How does a protein get a grip on a surface where charged, polar and oily groups lie side by side? Our site, on 6-carboxytetrahydropterin synthase from Buchnera aphidicola, mixed glutamates, lysines and histidines with aromatic rings and small nonpolar side chains. Any binder had to reconcile packing against them with the cost of stripping away their water.

The target was: MSTTLFRNFRFEAAHKLPYVKKEHKCYFLHGHSFLVRIYVKGKINEETGMVIDYDEIDNAFKPIRLQLNHSYLNVIKGLENPTVEILSRWIWKKLKPRLNALYLVKINETFESGCIYKE

The starting nanobody was: EVQLVESGGGLVRAGGSLRLSCAASLRGISFNSIIMGWFRQDPGKEREFVAAILWSAGVTSYPDSVKGRFTISKDNARNAVYLQMNNLKPEDTAVYYCAVLHMRESRYGEFQYWGQGTQVTVSS

Predicted structure:
């Protein structure tokens, strides 16, 4: 039996999608407030009552958030084509070594749209 | 409250230059979370994107119709953006609008705040 825990984060970033048609609104510079939900999964530690301390999740994501927040995504290595799919995978790859219990990454690019990524 | 005040429009001969300014007052909004832009519109036509700048990093974007001729820039001290328009053509005649995209408030990546516009007329 395992329990899934989550933390929400936000950052603002600008990007261009260089491989869509020039008529596409995303071809030119635009930006979003991205809502990121980080899920961890594990057994409840019966001594503490926790799966993991929220501070562990926060500390693991903090440097990633600092790199992304207020940035132009396309100049970040690995984000040259920063679709929400590629961004979600990039965050997973950066976060997994810091957070062993990482279960999945969810990103909303808008209120109505986003990506769920897991490996 | 957001206020955008454009200036610098006028009449110029083809081949000439103009510099538009937009002073921004962004109460309650961090400049680190905005993109500022210029759009233009002829009467009866759809508004056309002209230029944008990411305030935090200074990255710019232009459509092919103005690339190489127009330059957007910012002035952090004055909270202003400028549009330097060189080698102007009669086709550049339009009302030019300053606009702000506040990324935290945007639902779809749209610009939410607009100035009143300044007329640019390019004669032959």
């Amino acid at each position: 039996m395992s329990t899934t825990l989550f933390r929400n984060f936000r950052f603002e970033a600008a990007h261009k999608l260089p491989y869509v048609k020039k008529e596409h609104k995303c071809y030119f510079l635009h930006g979003h407030s991205f809502l990121v939900r980080i899920y961890v999964k594990g057994k409840i530690n019966e001594e503490t009552g926790m799966v993991i301390d929220y501070d562990e999740i926060d500390n693991a994501f903090k440097p990633i958030r600092l790199q992304l927040n207020h940035s132009y995504l396309n100049v970040i290595k690995g984000l040259e084509n920063p679709t929400v799919e590629i961004l979600s995978r990039w965050i997973w790859k950066k976060l997994k070594p810091r957070l062993n219990a990482l279960y999945l990454v969810k990103i909303n690019e808008t209120f109505e749209s986003g990506c769920i990524y897991k490996e | 409250e957001v206020q955008l005040v454009e200036s610098g429009g006028g009449l110029v001969r083809a081949g000439g230059s103009l510099r538009l300014s937009c002073a921004a007052s962004l109460r309650g909004i961090s400049f680190n979370s905005i993109i500022m832009g210029w759009f233009r519109q002829d009467p009866g036509k759809e508004r056309e994107f002209v230029a944008a700048i990411l305030w935090s990093a200074g990255v710019t974007s232009y459509p092919d119709s103005v690339k190489g001729r127009f330059t957007i820039s910012k002035d952090n001290a004055r909270n202003a953006v400028y549009l330097q328009m060189n080698n102007l053509k009669p086709e550049d005649t339009a009302v030019y609008y300053c606009a702000v995209l506040h990324m935290r408030e945007s639902r779809y990546g749209e610009f939410q705040y607009w100035g009143q516009g300044t007329q640019v007329t390019v004669s032959s």

Residues are numbered sequentially along each chain, not by an antibody scheme. Nothing was measured in a lab: all the structures and outcomes were computed. Each mutant was built on the best design so far, which we'll call the reference, and compared with it.

## Mutant 1

We began with N32S in CDR1, plus R104S and S106P in CDR3. N32 rested on the target's H70, R104 formed a salt bridge with its E12, and S106 had no steady partner. The modelled interface deteriorated sharply. S32 stayed on H70, S104 hydrogen-bonded to E12, and P106 grazed the target's F111. Proline may have constrained the loop, but the three effects could not be separated.

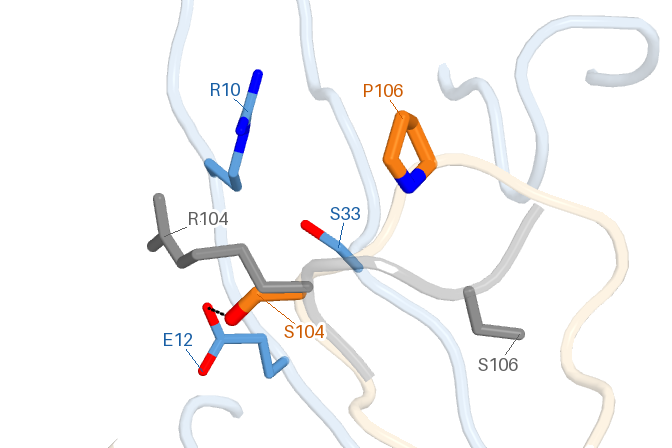
R104S and S106P near the target's R10, E12 and S33, with old side chains gray, new ones orange and target residues blue. In every panel, a dashed line is a polar contact in that particular model; the text follows the consensus of the predictions, so the two can differ.

## Mutant 2

Next, N32S came with I35V and S61G. I35 lay against the target's L29 and H30, while S61, in CDR2, touched L29 and hydrogen-bonded to its backbone. This set was predicted to weaken binding. S32 added a backbone hydrogen bond to H70, but V35 and G61 scarcely reached the target. Shortening them probably left L29 poorly covered.

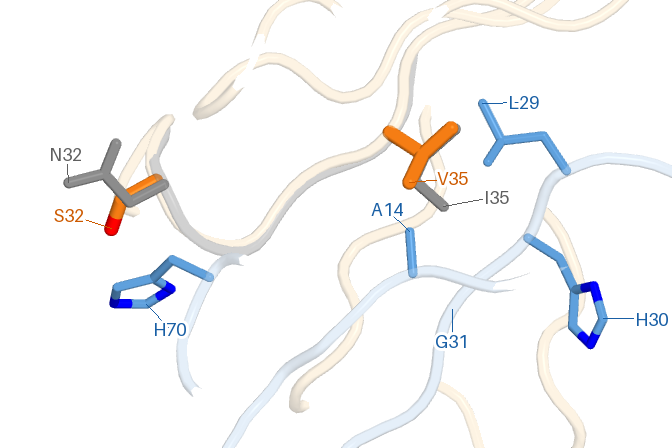
I35V and N32S with the target's A14, L29, H30 and H70.

## Mutant 3

Here the mutations were S33G, I53L and L54R. The binder's S33 brushed the target's E12 and H70, I53 brushed its L29, and L54 sat on its A14 and Y72. The combination was predicted to be very harmful. No reliable pose emerged, leaving no contacts to inspect, though putting a charge where leucine had packed was one suspect.

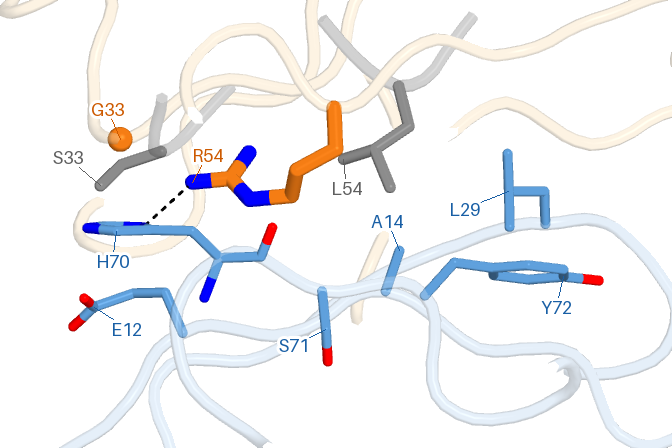
L54R and S33G with the target's E12, A14, H70 and Y72.

## Mutant 4

What about N32I alone, swapping the amide beside the target's H70 for a hydrocarbon? It was expected to enhance affinity, and it became the reference. I32 still met H70, plausibly giving the ring a better nonpolar partner. Elsewhere, R107 gained a backbone hydrogen bond with the target's F111, while S56 lost its bond to H70.

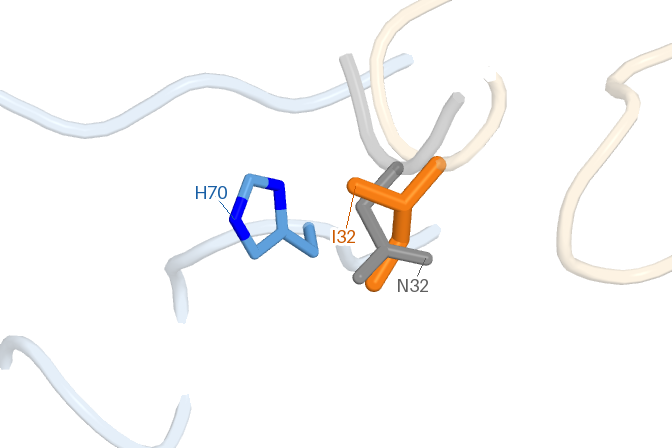
N32I beside the target's H70.

## Mutant 5

I53P altered a CDR2 residue that only skimmed the target's L29. Predicted binding weakened greatly. P53 had no steady contact, the pose shifted, and T60 lost its backbone hydrogen bond to the target's K16. Proline lacks a backbone NH, so it may have disturbed the structure supporting CDR2.

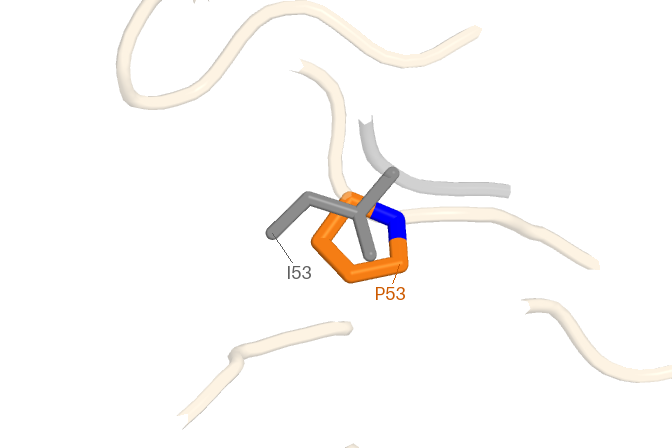
I53P, with the old binder laid onto the new pose and no target residue close enough to draw.

## Mutant 6

Y108H changed the CDR3 ring leaning on the target's E112. It was predicted to be harmless, with no real gain, so the reference stayed. H108 hydrogen-bonded to E112, and R107 traded its backbone bond with F111 for a salt bridge to E112. Those exchanges apparently balanced.

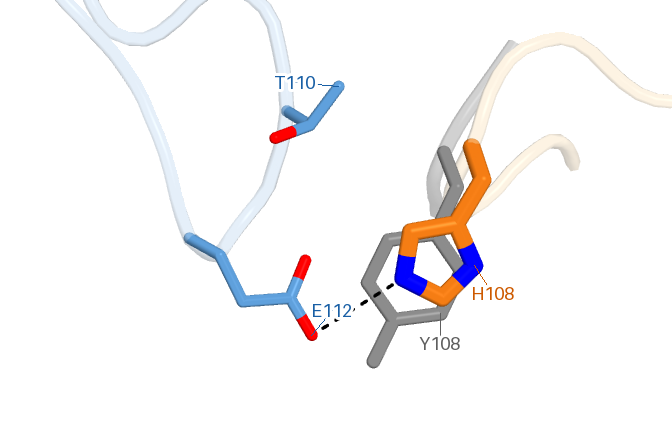
Y108H near the target's T110 and E112.

## Mutant 7

Then came I53Y, L54I and R104Y. I53 was at the edge of the target's L29, L54 lay on its A14, and R104 paired with its E12. A large drop in affinity was expected. Y53 found no steady partner, I54 spread onto L29 and Y72, and Y104 rested on E12. T60 and S61 lost their hydrogen bonds, suggesting that CDR2 sat less well.

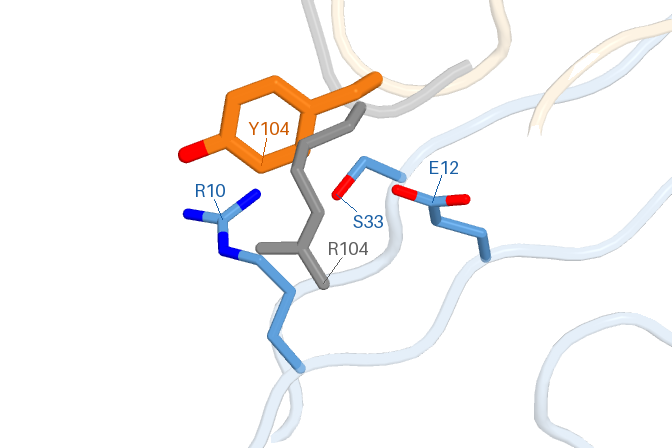
R104Y near the target's R10, E12 and S33.

## Mutant 8

This mutant combined I32T, I53V and T60V. I32 covered the target's H70, I53 grazed its L29, and T60's backbone bonded to its K16. The modelled interface deteriorated. T32 kept H70 and added a backbone hydrogen bond, V53 still grazed L29, and V60 lost steady contact. Either the missing K16 bond or the more polar position 32 could have contributed.

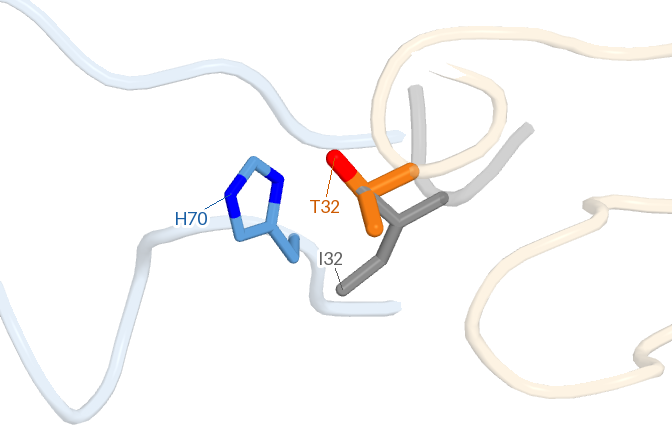
I32T beside the target's H70.

## Mutant 9

Now consider I32L, S33I and R104G. I32 lay on the target's H70, which the binder's S33 just reached. R104 bridged to the target's E12 but also sat near its positive R10. Together these were predicted to strengthen binding, and all three entered the reference. L32 kept H70, I33 packed against E12, and G104 made only glancing contact. New packing and relief of charge repulsion may have outweighed the lost salt bridge.

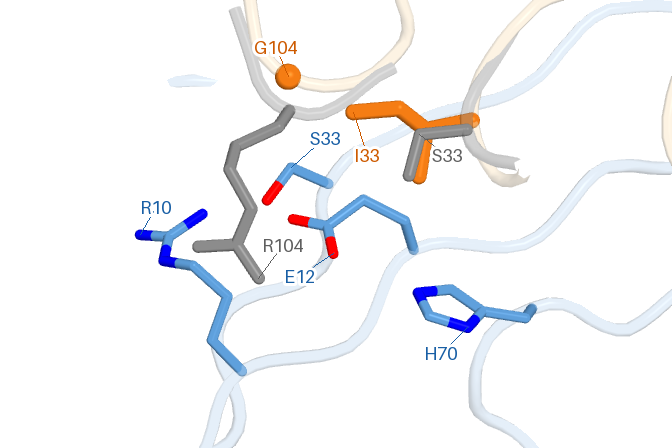
R104G and S33I with the target's R10, E12, S33 and H70.

## Mutant 10

L101N replaced a CDR3 leucine lying against the target's H30. The mutation was expected to reduce affinity. N101 left H30 and hydrogen-bonded to the backbone of the target's G31, as did the binder's S106. Those bonds seemingly did not repay the lost packing, perhaps because an amide gives up good bonds with water to make them.

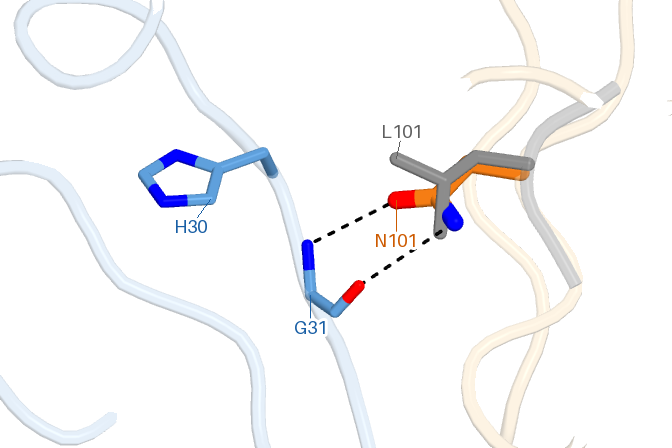
L101N near the target's H30 and G31.

## Mutant 11

L32S, V59I and Y108G touched all three CDRs. L32 contacted the target's H70, V59 its Y72, and Y108 both packed against and hydrogen-bonded to its E112. The trio was predicted to be harmful. S32 hydrogen-bonded to H70, I59 stayed on Y72, G108 let go of E112, and R107 came off the target's F111. This mutant alone could not show which change mattered.

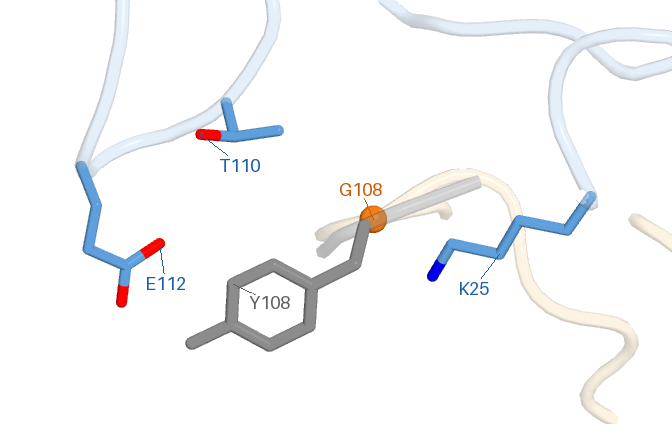
Y108G, one of three mutations here, near the target's K25, T110 and E112.

## Mutant 12

Y108G by itself removed the ring and hydroxyl facing the target's E112. Predicted affinity was essentially unchanged, and the reference kept its tyrosine. G108 merely skimmed the target's K25, H32 and T110. The E112 contact therefore looked dispensable, pointing to L32S, V59I or the combination as the previous mutant's problem.

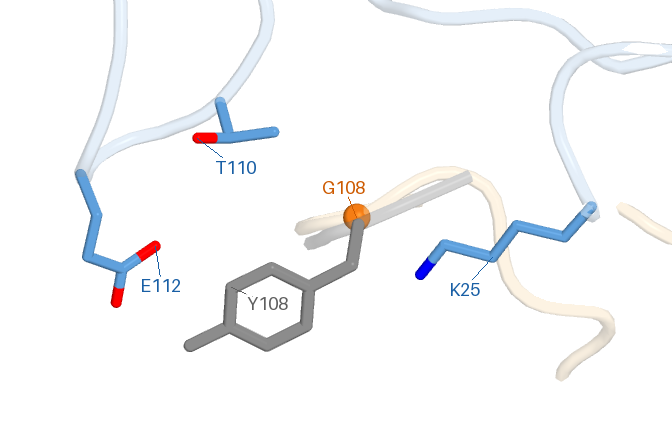
Y108G alone, near the target's K25, T110 and E112.

## Mutant 13

Next were I33L, S61P and L101I. I33 sat on the target's E12, S61 bonded to the backbone of its L29, and L101 covered its H30. The modelled interface deteriorated badly. L33 and I101 kept their partners, but the pose shifted, P61 landed on the target's Y72, and L32 left H70. Proline's inability to keep the L29 bond was a plausible cause, though it was not isolated.

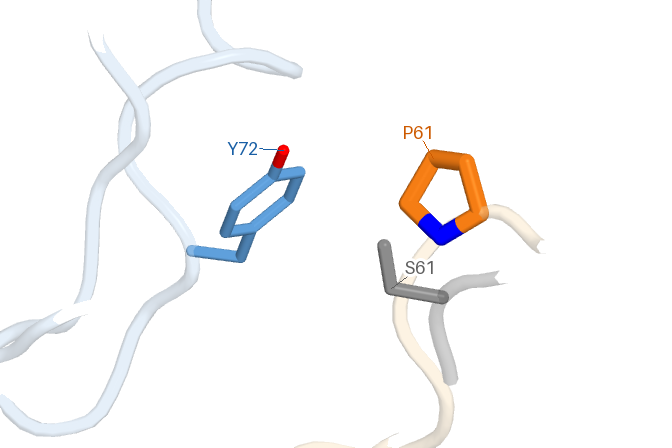
S61P near the target's Y72, with the old binder laid onto the new pose.

## Mutant 14

I33S restored the starting serine where isoleucine packed on the target's E12. This was predicted to weaken binding. The serine hydrogen-bonded to E12 instead. Remember that glutamate has a hydrocarbon stem as well as a charged tip: covering that stem was probably worth more here than bonding to the tip.

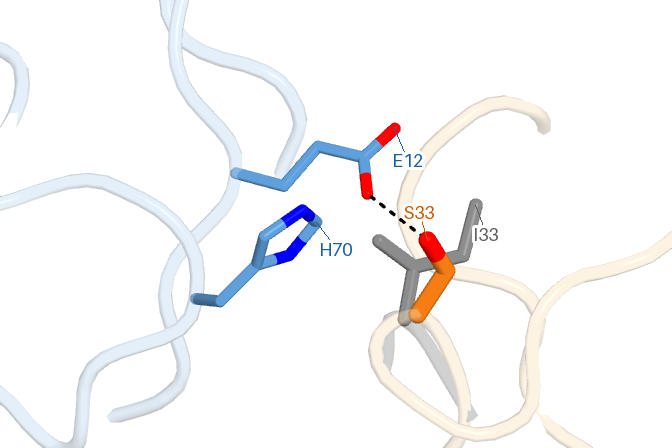
I33S near the target's E12 and H70.

## Mutant 15

L54R, now alone, changed the leucine resting on the target's A14. It was expected to reduce affinity drastically. As in mutant 3, no trustworthy pose was found, so this mutation could have sufficed for that earlier result. A long, charged side chain presumably fitted poorly against alanine's small nonpolar surface.

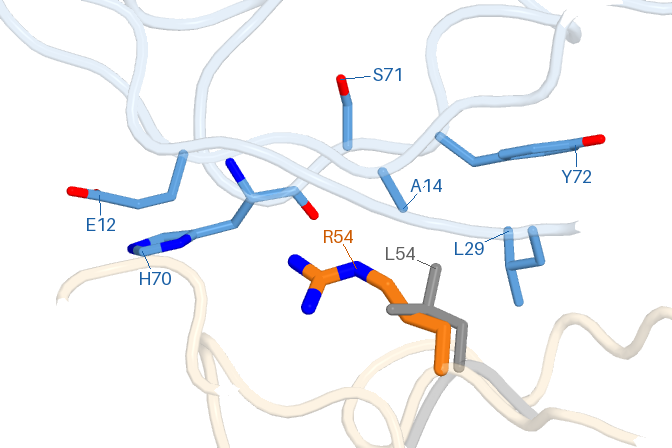
L54R with the target's A14, L29 and Y72 among the surrounding residues.

## Mutant 16

L32Q, L101H and R107S replaced residues lying on the target's H70, H30 and F111, respectively. The prediction was that they would be highly harmful. Q32 and H101 kept their packing and added hydrogen bonds, to H70 and the target's G31 backbone, while S107 lost F111. That loss and the cost of burying polar groups may both have counted.

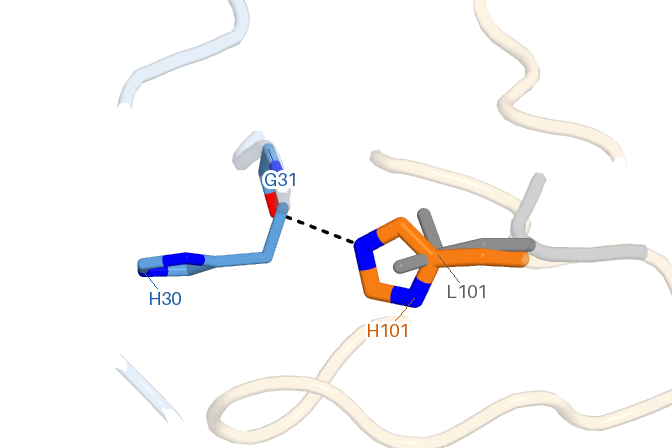
L101H near the target's H30 and G31.

## Mutant 17

L32Y, I35L and A52V enlarged or reshaped nonpolar side chains. L32 met the target's H70, I35 its L29 and H30, and A52 its L29. Modelled binding weakened severely. Each new residue kept those partners, yet the binder lost contacts from T60 to K16, L101 to H30 and M103 to A14. Crowding was possible, but the contacts did not single out a cause.

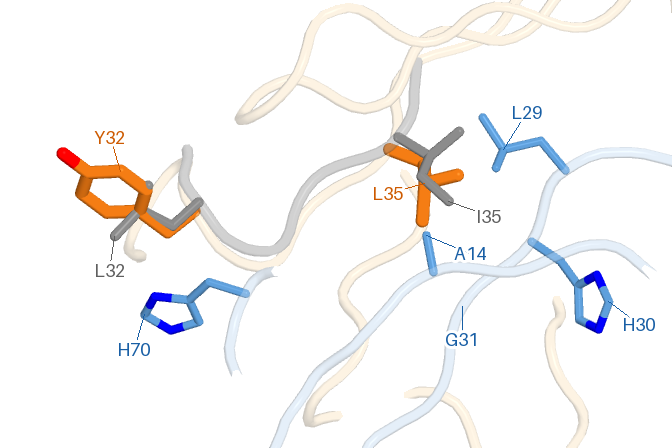
I35L and L32Y with the target's A14, L29, H30 and H70.

## What the target wanted

The best design overall was mutant 9, which differed from the start by N32L, S33I and R104G and had a confidently predicted interface.

Its sequence was: EVQLVESGGGLVRAGGSLRLSCAASLRGISFLIIIMGWFRQDPGKEREFVAAILWSAGVTSYPDSVKGRFTISKDNARNAVYLQMNNLKPEDTAVYYCAVLHMGESRYGEFQYWGQGTQVTVSS

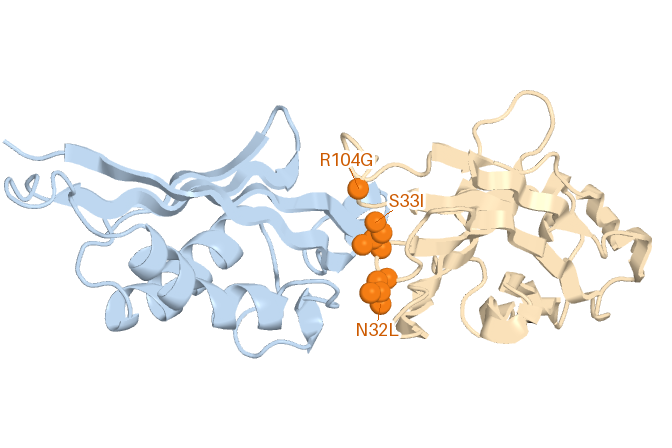
The final complex, with the target pale blue, the binder pale orange and side chains that differ from the start as orange spheres.

The predictions favored aliphatic side chains against this rather polar surface: isoleucine or leucine at binder position 32 for the target's H70, isoleucine at 33 for its E12, leucine at 54 for its A14, and leucine at 101 for its H30. Glycine was accepted at 104, though only tested in company, and position 108 tolerated both histidine and glycine.

The favored design also kept I35, A52 and S61 around the target's L29, F49 and P63 on its F28, V59 on its Y72, and R107 on its F111. M103 lay across the target's E12 to A14, with a backbone bond to the target's S33. The binder's T60 and S61 supplied hydrogen bonds to K16 and L29, and its D64 paired with K22. None of these binder positions was mutated alone, so their individual worth remained uncertain.

The predictions argued against arginine at 54, proline at 53 and, less certainly, proline at 61. They also disfavored trading snug packing for a hydrogen bond, as serine at 33 and asparagine at 101 did.